Side-chain choices in a helical minibinder for an oomycete mitochondrial protein

A surface that mixes aromatic rings, charged side chains and exposed backbone poses a chemical problem: a binder must cover the nonpolar parts while replacing the hydrogen bonds that the polar parts make with water. The target here, a mitochondrial protein from Oomycota or possibly one domain of it, presents such a surface. All structures and binding effects described are computed predictions, not experimental findings.

Target sequence: MSAVAKSFKNAFQVLTPTREYGVGKRVTRGIWDKYAEPSYWEVVRIRPSPDLKHGKVFGRFTFRGKTDPNVKRINGVLKKDWSLYEA

Starting binder, 66 residues: LKERRRRLERRLRELEAAKPIQQAASDANSGDSKASAAIFRIIVNLITMHGAVEDELYPVEELEQQ

A model of the two together, with the target as the first chain:
Amino acid sequence: MSAVAKSFKNAFQVLTPTREYGVGKRVTRGIWDKYAEPSYWEVVRIRPSPDLKHGKVFGRFTFRGKTDPNVKRINGVLKKDWSLYEA
Amino acid sequence: LKERRRRLERRLRELEAAKPIQQAASDANSGDSKASAAIFRIIVNLITMHGAVEDELYPVEELEQQ
Repeated sequence: MSAVAKSFKNAFQVLTPTREYGVGKRVTRGIWDKYAEPSYWEVVRIRPSPDLKHGKVFGRFTFRGKTDPNVKRINGVLKKDWSLYEA
Repeated sequence: LKERRRRLERRLRELEAAKPIQQAASDANSGDSKASAAIFRIIVNLITMHGAVEDELYPVEELEQQ
């Protein structure tokens, strides 16, 4: 049994334990839980700092069911409300 | 450092004040038209800017809670 969606982890804490630092994974924030439509970033590339607490994460954003096709830097990554998105 | 924090806090307040308008635009933006795509990009940009300010401000907030 695991805690789901109620994360106190930032994006790096979610992604760095996964294979390839989560490239190809979807991640979401707790602030988007209020929306019925799916909201998440699909991770394309990650550049973590050596301490794995910060760095750069890039991906495609889907917000409320609409996807921006441009790969962009994911921001807000230090806030502690990130989790894997499983849809 | 204090002046940077004050500027970031002001930007955060401005972005928070824009949330009701952002929400209304997102709620109304249901089509796939050219105008709808432009509105979507604006919404995504605002969300992105909000996150960038959060990332710059977060380390300061963490220290102050100690």

The binder's first helix meets target Y35 and R64. Its second crosses target F61 and F63, both on a strand, and follows the target loop from N75 to K79. Each candidate is made from the working design, the best binder so far, and only an improvement is carried forward. Residues belong to the binder unless marked as the target's.

Following K to I at position 19 and Y to V at position 58, the modelled complex is far more stable. Neither residue at 19 holds a steady contact, and valine lies against target L78 as tyrosine did. Elsewhere, V44 gains contact with target K72 and N29 loses a backbone hydrogen bond to target K66. These shifts do not readily explain so large a gain. Both mutations enter the working design.

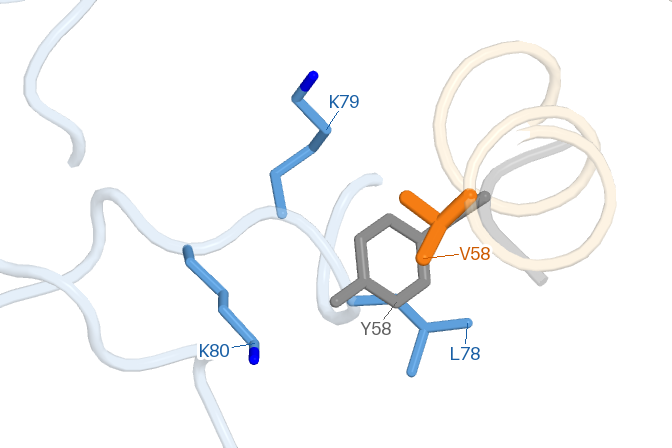
Y to V at position 58 beside target L78 and K79, with the old side chain gray, the new one orange and target residues blue. Here and below, any dashes link polar atoms that lie close in one sampled model; the discussion ignores those that don't recur across predictions.

The candidate with R to Q at position 7, Q to A at position 23 and T to Q at position 48 is predicted to bind about as well. Position 7 lies off the interface. Alanine gives up a hydrogen bond to target Y35, while Q48 adds one to the backbone of target R73. The effects may cancel or each be small, and the working design stands.

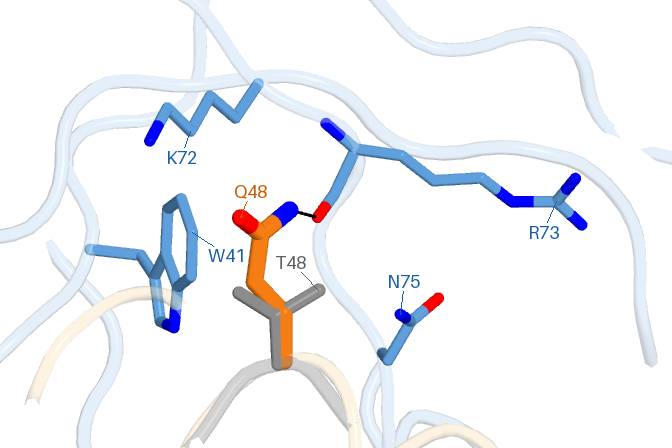
T to Q at position 48, with target K72, R73 and N75.

Against the working design, the candidate with Q to L at position 23, F to L at position 40 and I to Q at position 47 loses on predicted affinity. L23 forfeits hydrogen bonds to target Y35 and R64, while L40 keeps the ring's partners. Q47 loses contact with target F63 and puts an amide against target F61, plausibly a poor exchange for hydrocarbon.

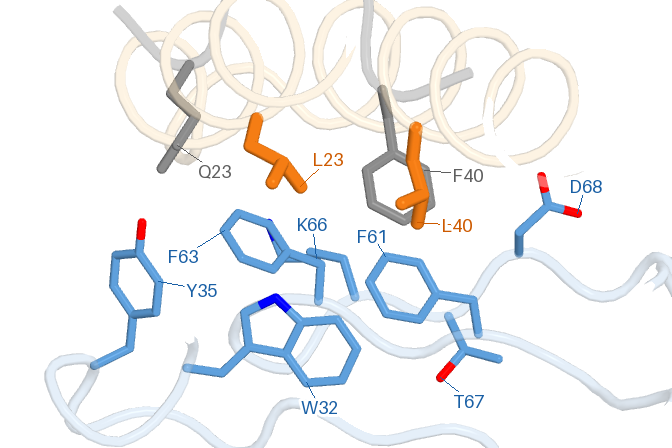
F to L at position 40 and Q to L at position 23, with target Y35, F61, F63 and K66.

In terms of predicted binding, Q to V at position 23 makes the binder superior to the working design. Glutamine's hydrogen bonds to target Y35 and R64 disappear, and valine rests against target F63 and R64. A compact nonpolar group apparently serves better than bonds for which water competes. V23 is kept.

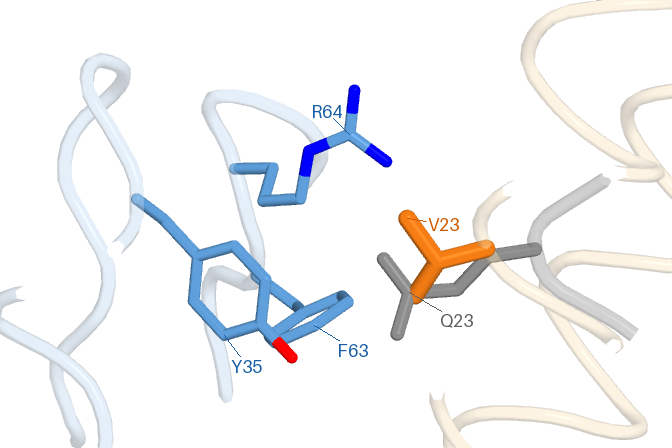
Q to V at position 23, with target Y35, F63 and R64.

Together, V to E at position 23, S to E at position 36 and V to D at position 58 seem to diminish modelled affinity greatly. E23 leaves target F63 and R64 for target Y35, and D58 leaves target L78 for a salt bridge with target K79. D27 also loses its bridge to target R64, and D55 its hold on target L78. The new polar contacts apparently cannot repay these losses.

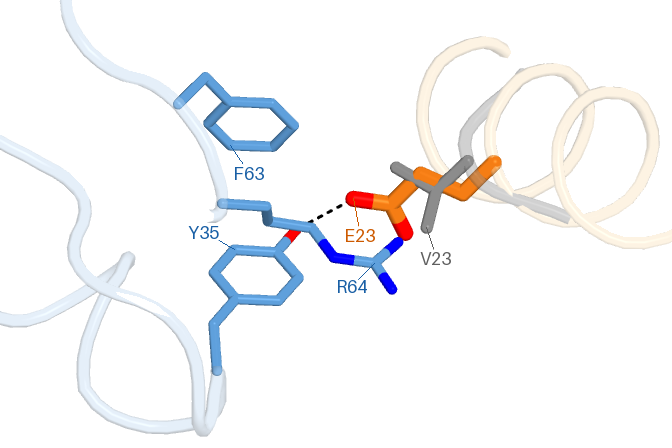
V to E at position 23, with target Y35, F63 and R64.

The candidate with V to Q at position 23, A to D at position 37 and V to E at position 58 is dropped, as it is predicted to bind far worse. Q23 undoes a favorable mutation, and E58 sets a charge against nonpolar target L78. Both probably cost something, despite a new salt bridge from D37 to target K66.

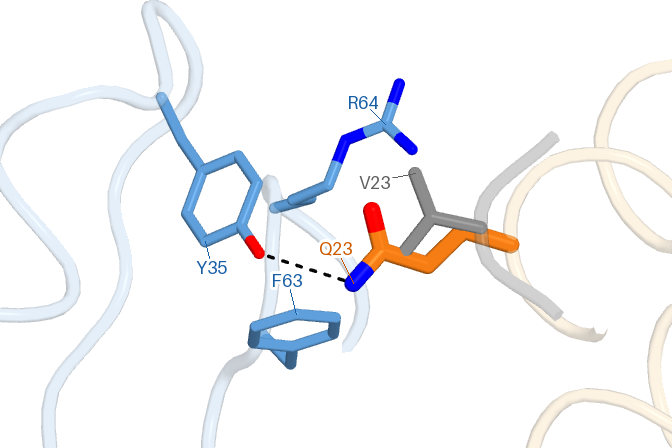
V to Q at position 23, with target Y35, F63 and R64.

Following T to Q at position 48 and D to E at position 55, the computed complex is less stable. D55 accepts hydrogen bonds from the backbone of target G76, V77 and L78, whereas the longer glutamate misses the last of these. Since Q48 also appears in a neutral candidate, the poorer fit at 55 is the likelier cause.

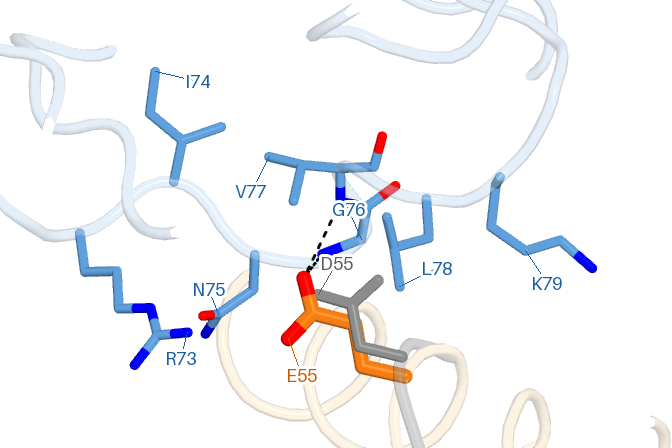
D to E at position 55, with target N75, G76, V77 and L78.

With D to Y at position 27 and E to Y at position 54, the binder is predicted to bind far worse. The two acids form salt bridges with target R64 and R29, respectively. Y27 still hydrogen-bonds to its arginine and Y54 lies against target L78 and K79, but neutral rings probably cannot replace the paired charges.

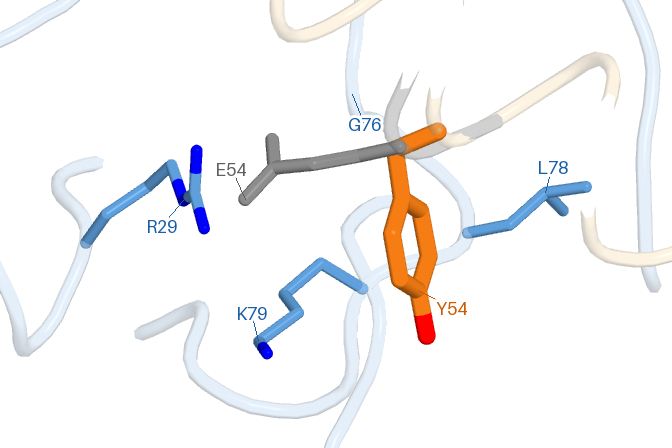
E to Y at position 54, with target R29, L78 and K79.

Against the working design, the candidate with F to Y at position 40, I to W at position 43 and I to L at position 47 loses heavily on predicted affinity. Y40 leaves target T67 and D68, W43 spreads onto target R64, and L47 keeps isoleucine's partners. V23 loses contact with target F63, suggesting that the added bulk crowds this patch.

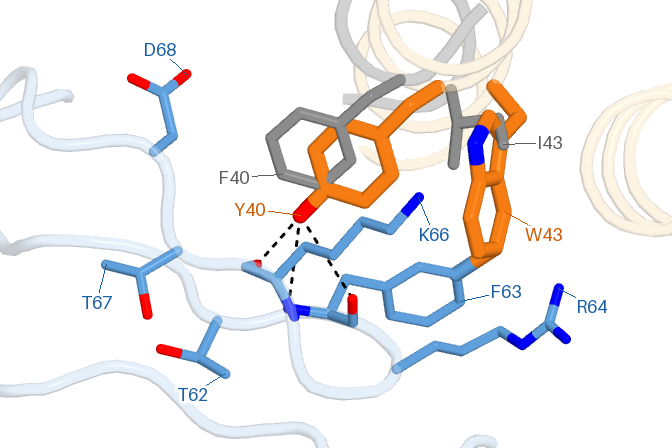
F to Y at position 40 and I to W at position 43, with target F63, R64, K66 and D68.

In terms of predicted binding, V to R at position 44 with G to T at position 51 makes the binder far inferior. No reliable bound arrangement emerges, so the new contacts are unknown. Arginine may bring charge against target F61, where valine sits, or branched threonine may disturb the backbone hydrogen bond from position 51 to target G76.

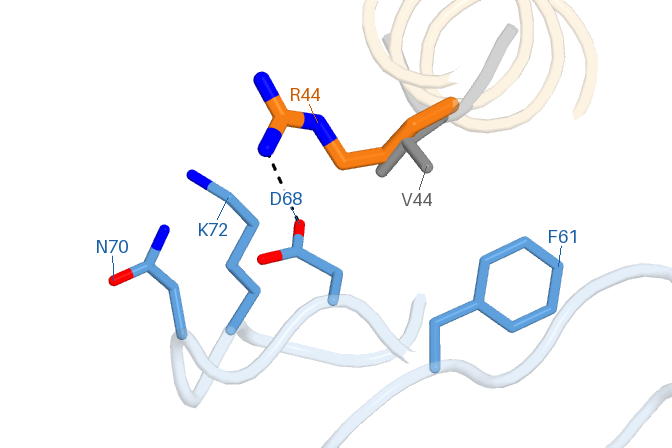
V to R at position 44, with target F61, D68 and K72.

The mutations S to E at position 33, S to E at position 36 and V to E at position 58 seem to diminish computed affinity. The first two hardly engage the target. E58 stays against target L78, while V44 slips off target F61. An acid at 58 again accompanies a loss, though never as the sole mutation.

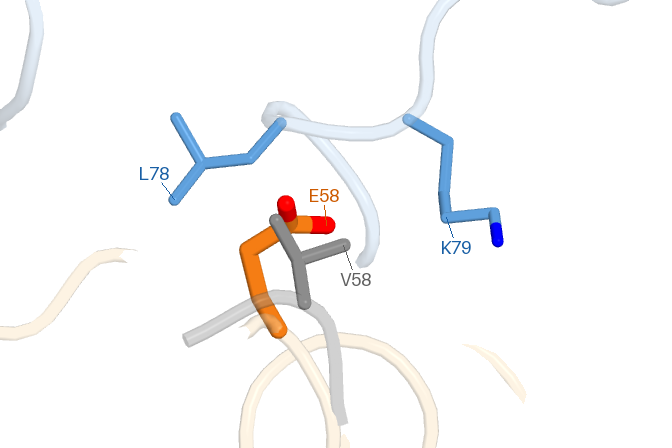
V to E at position 58, with target L78 and K79.

The candidate with V to M at position 44, T to W at position 48 and P to E at position 59 is kept, as it is predicted to bind better. Flexible methionine reaches beyond target F61 to target F63 and D68. W48 lies on target N75 and hydrogen-bonds to the backbone of target R73, and E59 settles against target L78. Any of these could help, and all three join the working design.

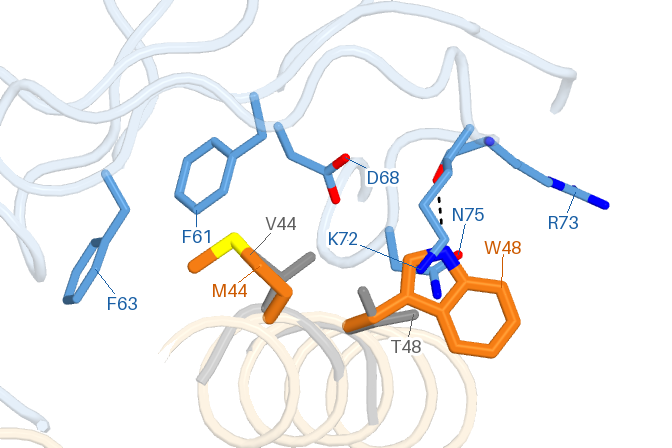
V to M at position 44 and T to W at position 48, with target F61, F63, R73 and N75.

Following E to P at position 16, E to D at position 54 and E to Y at position 62, the modelled complex is less stable. D54 retains the salt bridge to target R29, and the other positions have little or no contact, so the interface offers no clear explanation. Proline may weaken the first helix.

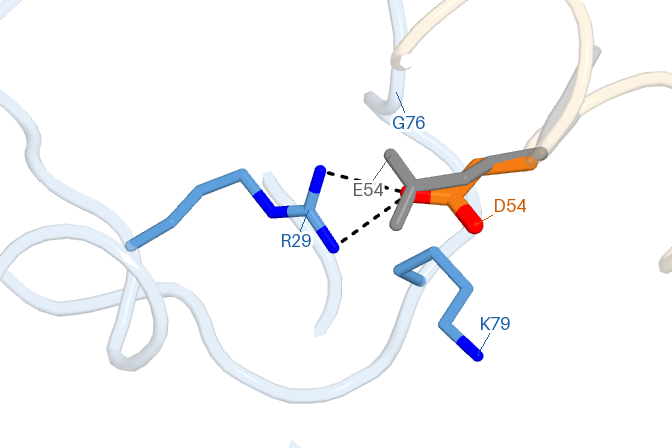
E to D at position 54, with target R29 and K79.

With W to Q at position 48 alone, the binder is expected to bind about the same. Glutamine preserves the hydrogen bonds to target R73 and N75 and touches target W41. The large ring therefore appears dispensable, although W48 stays in the working design.

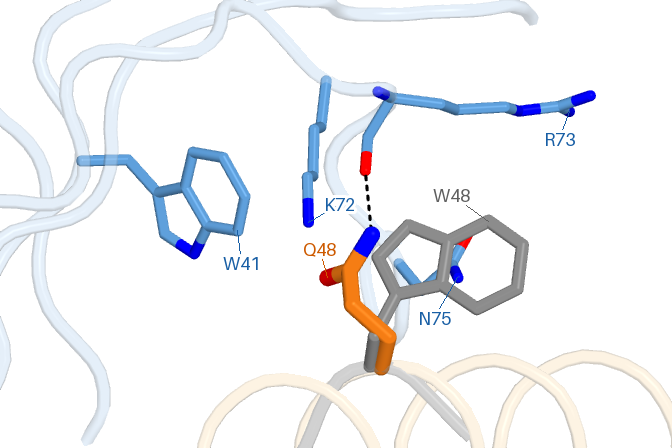
W to Q at position 48, with target W41, R73 and N75.

Against the working design, the candidate with I to R at position 19, V to M at position 23 and W to Q at position 48 loses on predicted affinity. Q48 is neutral alone, which points toward the other two. Yet R19 only grazes target Y35, and M23 adds contact with target Y35 and R64, so the contacts leave the loss unexplained.

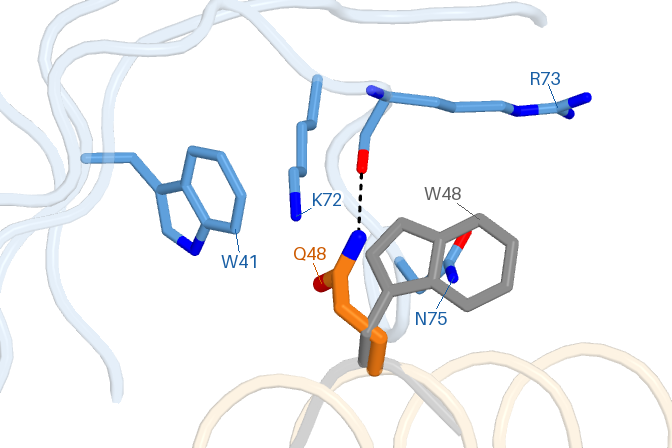
W to Q at position 48, with target W41, K72, R73 and N75.

In terms of predicted binding, A to E at position 37, A to S at position 52 and D to W at position 55 make the binder far inferior. E37 gains a salt bridge to target K66, and position 52 remains peripheral. Tryptophan makes none of aspartate's hydrogen bonds to the target loop backbone, which is probably the main cost.

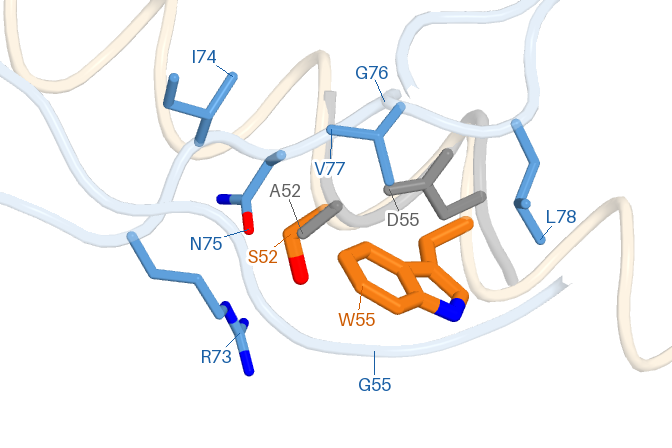
D to W at position 55 and A to S at position 52, with target N75, G76, V77 and L78.

Together, S to W at position 36, E to Q at position 54 and E to D at position 62 seem to leave modelled affinity intact. Q54 replaces the salt bridge to target R29 with a hydrogen bond, W36 leans on target K66, and D62 has no lasting contact. Either the hydrogen bond suffices or the tryptophan compensates. None is carried forward.

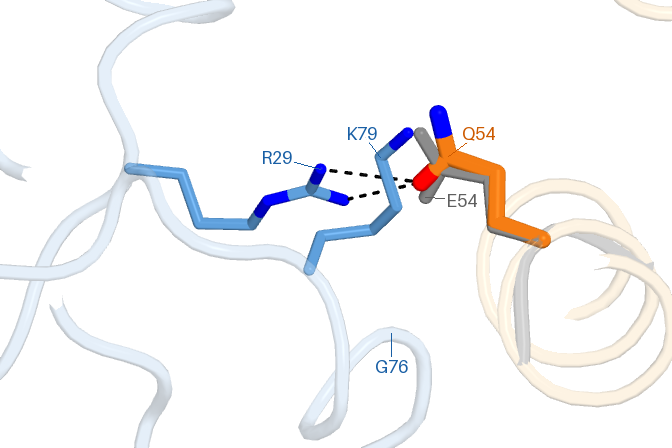
E to Q at position 54, with target R29 and K79.

The candidate with R to M at position 41 and G to N at position 51 brings no predicted gain or loss and is set aside. M41 merely brushes target D68 and N70. N51 keeps the backbone hydrogen bond with target G76 and fits against target N75, so glycine does not appear essential.

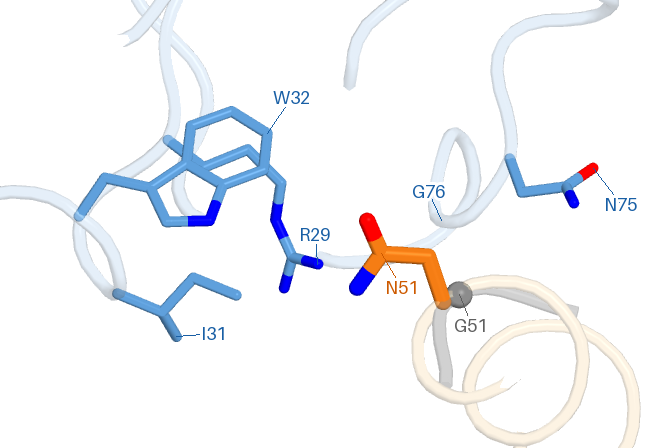
G to N at position 51, with target R29, N75 and G76.

Following D to F at position 27 and G to S at position 51, the computed complex is less stable. Serine makes the same contacts as the tolerated asparagine. Phenylalanine loses the salt bridge to target R64 and finds no steady partner, making it the likelier cause.

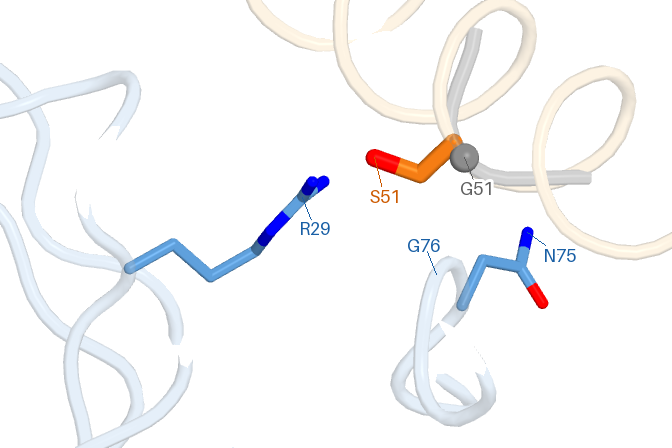
G to S at position 51, with target R29, N75 and G76.

The best design overall carries I19, V23, M44, W48, V58 and E59. It is predicted to bind far better than the start, through a confidently modelled interface.

Final sequence: LKERRRRLERRLRELEAAIPIQVAASDANSGDSKASAAIFRIIMNLIWMHGAVEDELVEVEELEQQ

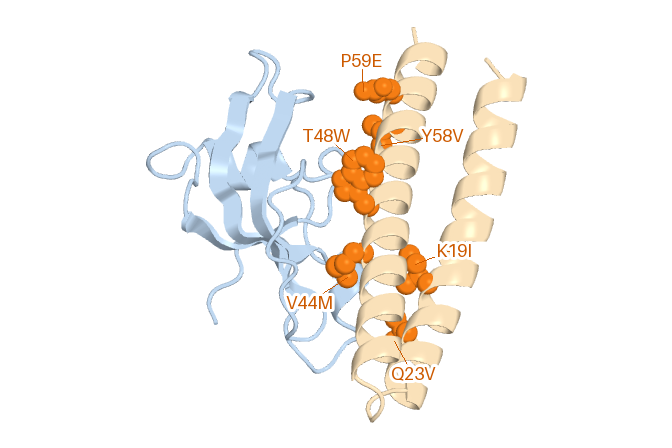
The final complex, with the target pale blue, the binder pale orange and side chains that differ from the start as orange spheres.

The predictions favor a nonpolar center of moderate bulk: V23, I43, M44 and I47 over target F61 and F63, with F40 along target K66 to D68. Valine at 23 is the only gain traced to a single mutation. Candidates that bring charge, polar groups or larger rings into this center fare worse.

Around it, the predictions favor aspartate at 55 to engage the target loop backbone, an acid at 27 for target R64, and glutamate or perhaps glutamine at 54 for target R29. Position 48 accepts tryptophan or glutamine, both able to donate a hydrogen bond to the backbone of target R73, and position 51 should keep its backbone bond with target G76. Beside target L78, valine is favored at 58 and acids there are best avoided, as are aromatic rings in place of the acids at 27, 54 and 55.